# Fitting a minibinder to a bacterial tRNA-specific adenosine deaminase

This site on a bacterial tRNA-specific adenosine deaminase posed a problem of mixed chemistry. Aliphatic and aromatic side chains lay among charges of both signs, so a binder had to cover greasy surface without stranding polar groups away from water.

Target sequence: MNDEYYMNLAIKEAIKASQIDEVPVGAVIVDKNKDVIGYGYNCPISSNDPTSHAEINAIRMASRVIKNYRLIDTTLYVTIEPCIMCMGAIIHARIKRVVFGAKDPKWGAARSLYTMADDKRLNHHPEIVSGIYEDKTKQLIKSFFLNKRSK

Starting binder, a 92-residue minibinder: GLSKEEIYEKILEESLEIKKKLREKFGFSTNKKNEEGGGSPLDELEQDIKEMEEWYEKNKDKFTEKERKELEEAMEELKKLYEKYKKLLEEQ

Backbone model:
């Protein structure tokens, strides 16, 4: 799987979020045949929905596209480490592999604040890959918040 | 009218159906290398069509005339899908 290719698609989704003044997080879901089956970007403020994170929106689209809430043998690419809510959705969807860019020391639930992927009490343990376009995805977040502070 | 997101979902759903047939019957698979496309579902479909055309030209001698006709029909289906949804997105 060409992780850099698909993370670049997730970055393009993140840029869509920034264009509507949302924190720039983007995600794509790819099946075992290298086909993209879901796209999502962060939009909780504009949608009046606190659950409207990039990962959740990508999961919802992928599930509708394949007509199944289980996303077996899929990879989720997301520009920043998933939070508790999104890791929960990832586990419920049985996503096999999660690839993320920037770590989130404050809210990240894959390998930072929590380690949900390794928690033996849970019934599914996605493989975690971090650091793909880490600097680029981190800079995208930093630039967004710097622009907000100038207001 | 359909929202842009609904159009994108239809592109993914309909193109996956055609690509599944091609993969299962003929062994076609995409190999997304060093692409700089726009990244939308429509852009990805365009890239898939290009990869399939390149694959077909390299491999068509491995197939019977009947199989080549079937492959060409599936490729035409993908191109028609692309043009249909390109037009709908332009009307947005």
């Amino acid at each position: 799987m060409n992780d850099e290719y698909y993370m670049n698609l997730a970055i393009k989704e993140a840029i869509k979020a920034s264009q509507i003044d949302e924190v720039p997080v983007g995600a794509v879901i790819v099946d075992k045949n290298k086909d993209v089956i879901g796209y999502g970007y962060n939009c909780p403020i504009s949608s009046n929905d606190p659950t409207s994170h990039a990962e959740i929106n990508a999961i919802r689209m992928a599930s509708r596209v394949i007509k199944n809430y289980r996303l077996i043998d899929t990879t989720l690419y997301v520009t920043i480490e998933p939070c508790i809510m999104c890791m929960g959705a990832i586990i419920h969807a049985r996503i096999k592999r999660v690839v993320f860019g920037a770590k989130d020391p404050k809210w990240g639930a894959a390998r930072s604040l929590y380690t949900m992927a390794d928690d033996k009490r849970l019934n599914h343990h996605p493989e975690i890959v971090s650091g793909i376009y880490e600097d680029k995805t981190k800079q995208l977040i930093k630039s967004f918040f710097l622009n907000k502070r100038s207001k | 009218g359909l929202s842009k997101e609904e159009i994108y979902e239809k592109i993914l759903e309909e193109s996956l159906e055609i690509k599944k047939k091609l993969r299962e019957k003929f062994g076609f698979s995409t190999n997304k290398k060093n692409e700089e496309g726009g990244g939308s579902p429509l852009d990805e479909l365009e890239q898939d069509i290009k990869e399939m055309e390149e694959w077909y030209e390299k491999n068509k001698d491995k197939f019977t005339e009947k199989e080549r006709k079937e492959l060409e029909e599936a490729m035409e289906e993908l191109k028609k899908l692309y043009e249909k949804y390109k037009k709908l997105l332009e009307e947005q």

The binder met the target with two helices and the loop between them. All structures and outcomes here were computed from models of the interface, not measured.

## The loop and its flanking helix

The first mutant, E35I+G38D, increased the binder's predicted affinity. In the binder's loop, E35 had only grazed target Y5, whereas isoleucine lay against target Y5, N8, L9 and K12, a helical face suited to a nonpolar side chain. Binder position 38 barely reached target K12 before or after. The isoleucine seemed the likelier contributor, though the swaps were not separated. Both entered the running best.

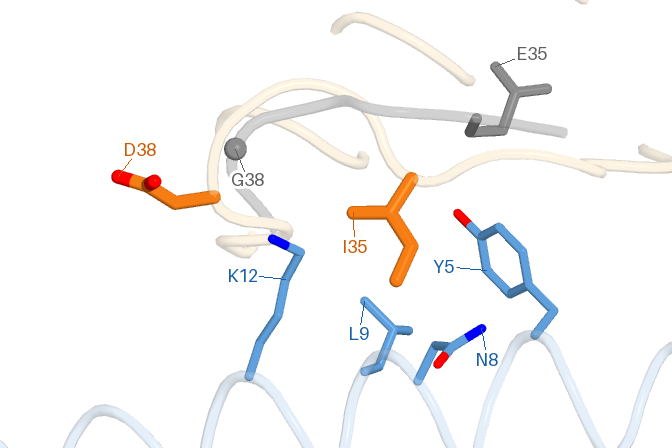
E35I+G38D near target Y5, N8, L9 and K12, with the old binder laid onto the new pose, old side chains gray, new ones orange and target residues blue. These views use one predicted model apiece and draw its polar contacts as dashes; the discussion ignores those that don't recur across predictions.

E9D+G39S was predicted to bind far more weakly than the running best. Shortening binder E9 in the first helix kept its salt bridge to target R64 but lost the packing on R64 and M61. The new loop serine reached target K12 and E13, while binder I35 lost most of its packing. The loop may have shifted, but either swap could have mattered.

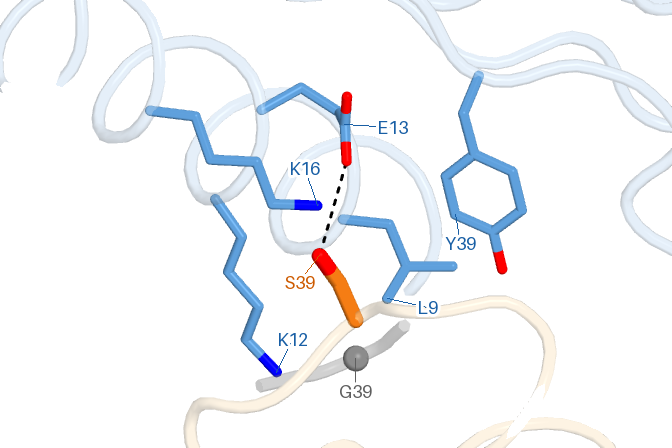
G39S with target L9, K12, E13, K16 and Y39.

Carrying K19E+D38G, the modelled complex appeared far less stable, and no reliable placement of the binder emerged. Binder K19 had formed a salt bridge with target D35, which a glutamate would probably repel. Position 38 merely regained its starting glycine, so suspicion fell on the charge reversal, without proof.

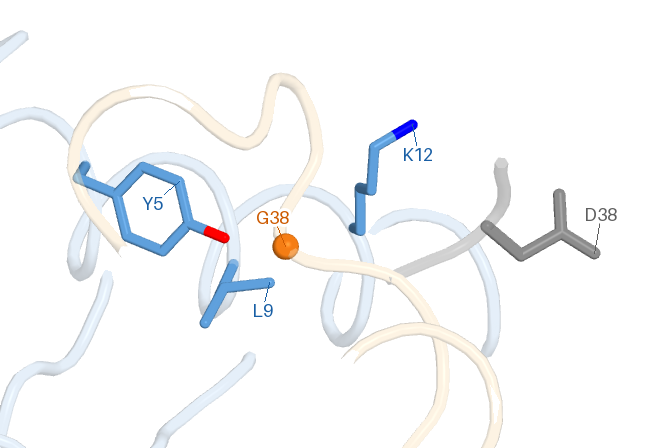
D38G, laid onto the earlier design's pose, near target Y5, L9 and K12.

## The middle of the first helix

With L16Y, predicted binding went up. Binder L16 had rested on target D35 and I37; tyrosine kept I37 and extended to V65 and I66, its broad ring apparently covering more of this aliphatic patch. Binder K19 and R23 also settled against target D35, and binder E24 gained a hydrogen bond to target N33. This mutant became the running best.

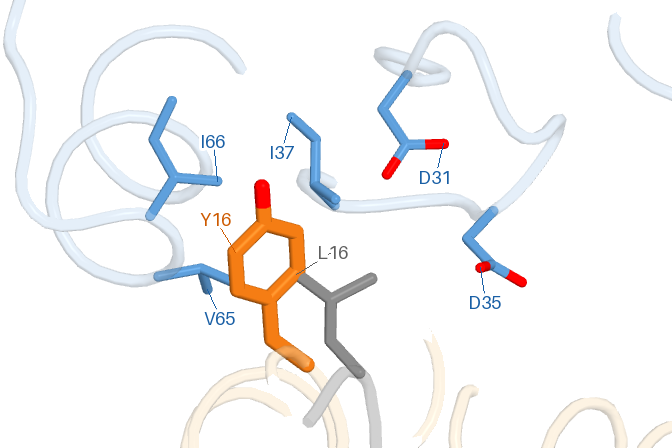
L16Y with target D31, D35, I37, V65 and I66.

L12E sharply decreased predicted affinity and left the binding mode uncertain. Binder L12 had nestled against target I37, Y39 and V65. A carboxylate there would probably have had to shed water with no compensating charge. The leucine stayed.

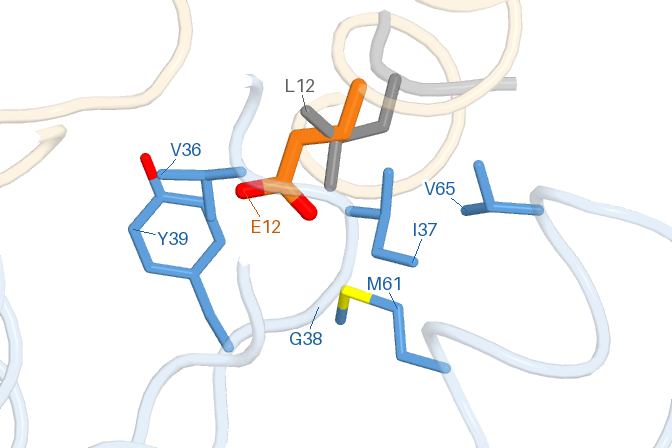
L12E, laid onto the earlier design's pose, near target I37, Y39, M61 and V65.

The E13M mutant was predicted to bind about as strongly as the running best. Binder E13 had paired with target K67, whereas methionine leaned on target V65. Nonpolar contact seemingly made up for the salt bridge, but the swap was not kept.

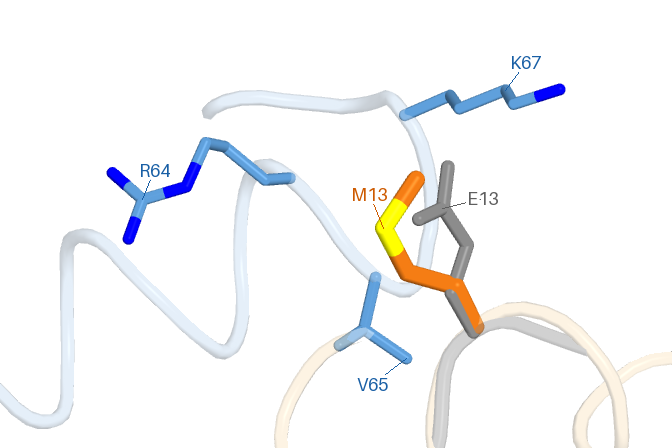
E13M with target R64, V65 and K67.

## The loop and the target's aspartates

Carrying D38L, the complex appeared far less stable in the model. Binder D38 had only brushed target K12, while leucine packed on target N8, L9 and K12. Elsewhere, binder K19 and R23 lost their packing on target D35, and binder E24 its hydrogen bond to target N33. The new local contact may have pulled the binder out of a better overall fit.

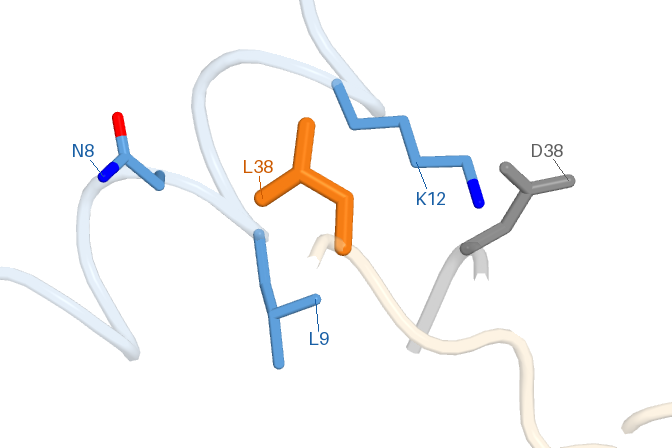
D38L near target N8, L9 and K12, with the old binder laid onto the new pose.

With K19Y+Q47L, predicted binding went down. Tyrosine at binder position 19 still touched target D35 but could not form a salt bridge. In the binder's second helix, Q47 had hydrogen-bonded to target Y5, and leucine found no lasting partner. Each swap removed a polar interaction, so the cost could not be assigned to one.

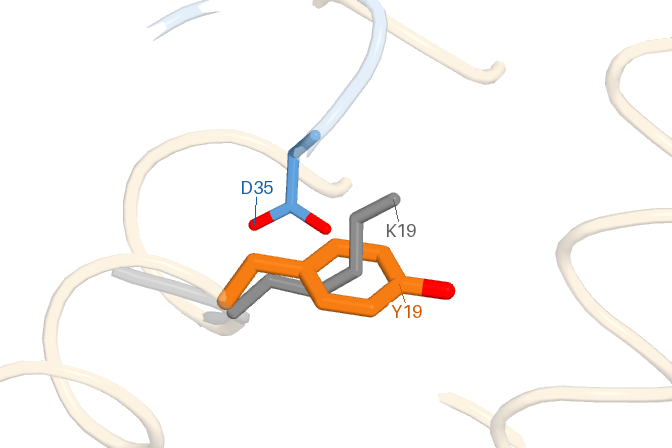
K19Y with target D35.

Y16K+K33R greatly reduced predicted affinity. Lysine at binder position 16 formed a salt bridge with target D31 but gave up the ring's contacts with target I37, V65 and I66. Binder position 33 only skimmed target Y5 either way. Uncovering the aliphatic patch was the more plausible cause, although it was not isolated.

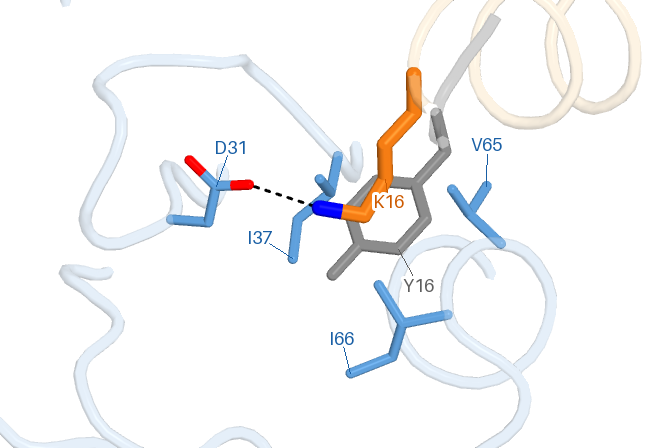
Y16K with target D31, I37, V65 and I66.

T30V+I35G was predicted to bind more weakly than the running best. Neither residue at binder position 30 held a steady contact. Glycine at binder position 35 abandoned the packing on target Y5, N8, L9 and K12, and binder Q47 lost its hydrogen bond. This fitted a useful role for the isoleucine, though the valine might also have altered the loop.

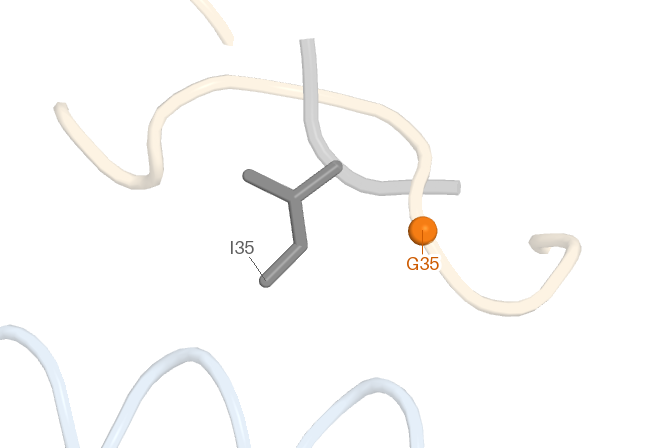
I35G, with the old binder laid onto the new pose and no target residue close enough to draw.

## Along the first helix and around target Y5

Carrying L12V+K32R, the modelled complex appeared about as stable as the running best. Valine at binder position 12 retained target I37, Y39 and V65 and touched M61, suggesting that a smaller aliphatic residue could serve. Arginine at binder position 32 added a hydrogen bond to target Y5, while binder G39 and Q47 lost theirs to the target. Neither swap was carried forward.

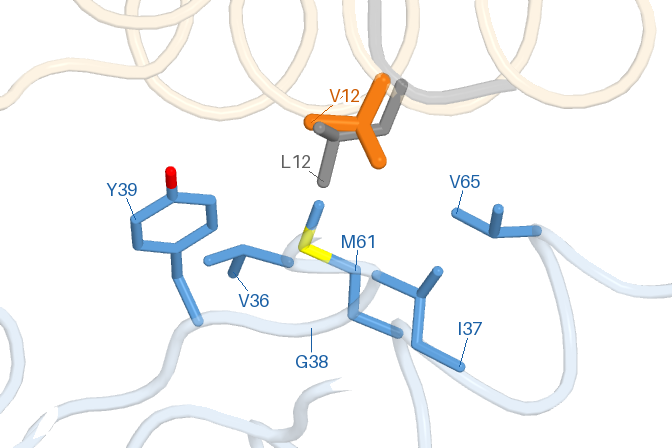
L12V with target I37, Y39, M61 and V65.

With R23K+E44P, predicted binding fell steeply. Lysine at binder position 23 preserved the salt bridge to target D35. Proline, however, removed binder E44's hydrogen bond and packing on target Y5, and binder I35 lost most of its contacts. Proline lacks a backbone NH and may have distorted the second helix, but it was not tested alone.

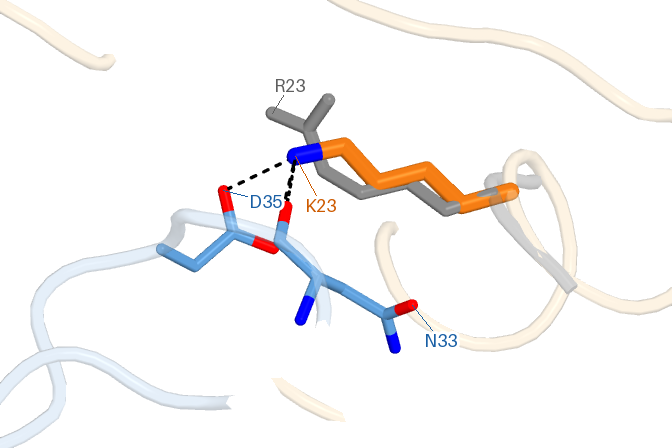
R23K with target N33 and D35.

E9D alone decreased predicted affinity. Aspartate still touched target M61 and paired with R64, but no longer packed against that arginine, and binder E13 lost its bridge to target K67. Glutamate's extra reach apparently mattered. The loss was milder than with E9D+G39S, hinting that the serine had added harm, albeit in an earlier background.

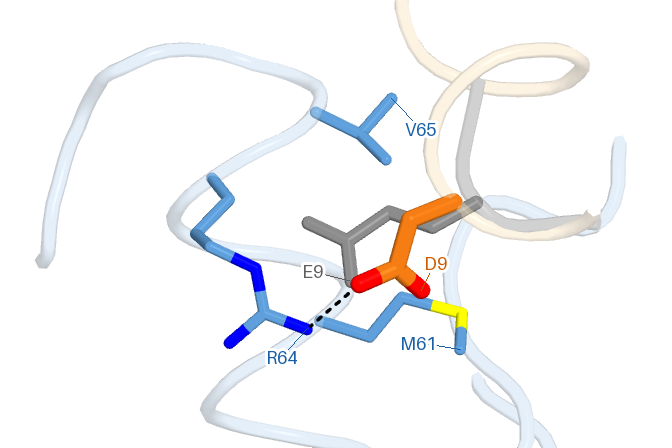
E9D with target M61, R64 and V65.

R23L+Q47M was predicted to bind far more weakly, with no dependable docked arrangement. Binder R23 had lain against target N33 and paired with D35, while binder Q47 had hydrogen-bonded to target Y5. Nonpolar replacements probably left these polar groups poorly served, though their separate costs remained unknown.

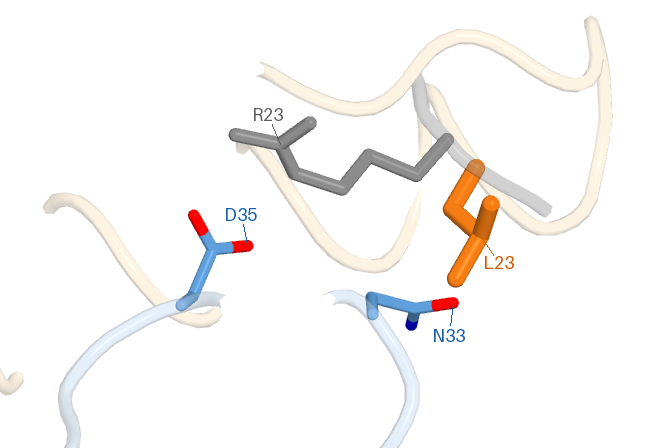
R23L, laid onto the earlier design's pose, near target N33 and D35.

Carrying E24I, the predicted complex appeared far less stable. Binder E24 had touched and hydrogen-bonded to target N33, whereas isoleucine made no persistent contact. Binder K19 and R23 also stopped packing on target D35, suggesting that the glutamate had helped seat this end of the helix.

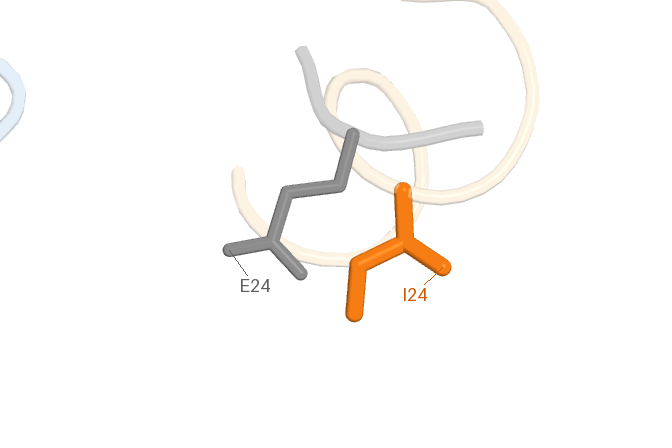
E24I, with the old binder laid onto the new pose and no target residue close enough to draw.

## What this target wanted

The best design overall carried E35I+G38D+L16Y. It had a confidently modelled interface and was predicted to bind far better than the start.

Final sequence: GLSKEEIYEKILEESYEIKKKLREKFGFSTNKKNIEGDGSPLDELEQDIKEMEEWYEKNKDKFTEKERKELEEAMEELKKLYEKYKKLLEEQ

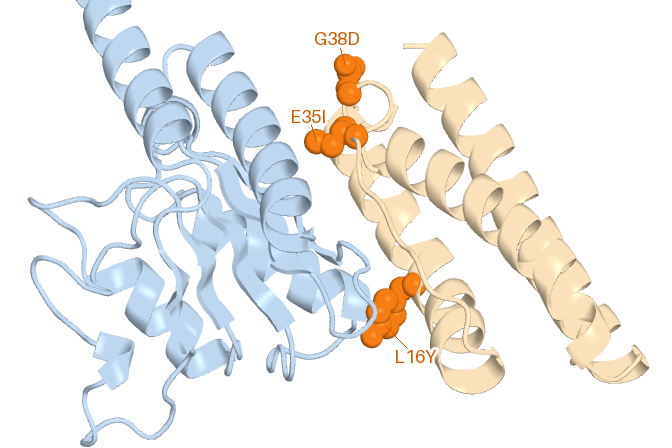
The whole final complex, with the target pale blue, the binder pale orange and the side chains that differ from the start as orange spheres.

The predictions favored nonpolar anchors: leucine or valine at binder position 12 against target I37, Y39 and V65; tyrosine at 16 over target I37, V65 and I66; and isoleucine at 35 on the target helix bearing Y5 and L9.

Around these, they favored polar partners, some inferred only from paired swaps: positive charges at binder positions 19 and 23 for target D35, glutamate at 24 for target N33, glutamate at 9 for target R64, and binder E44 and Q47 for target Y5. Binder position 13 accepted glutamate or methionine.

They disfavored charge at binder positions 12 and 16, nonpolar replacements facing target N33 and D35, leucine at 38, and probably serine at 39 or proline at 44. A new contact was seldom worth having when established ones were lost along with it.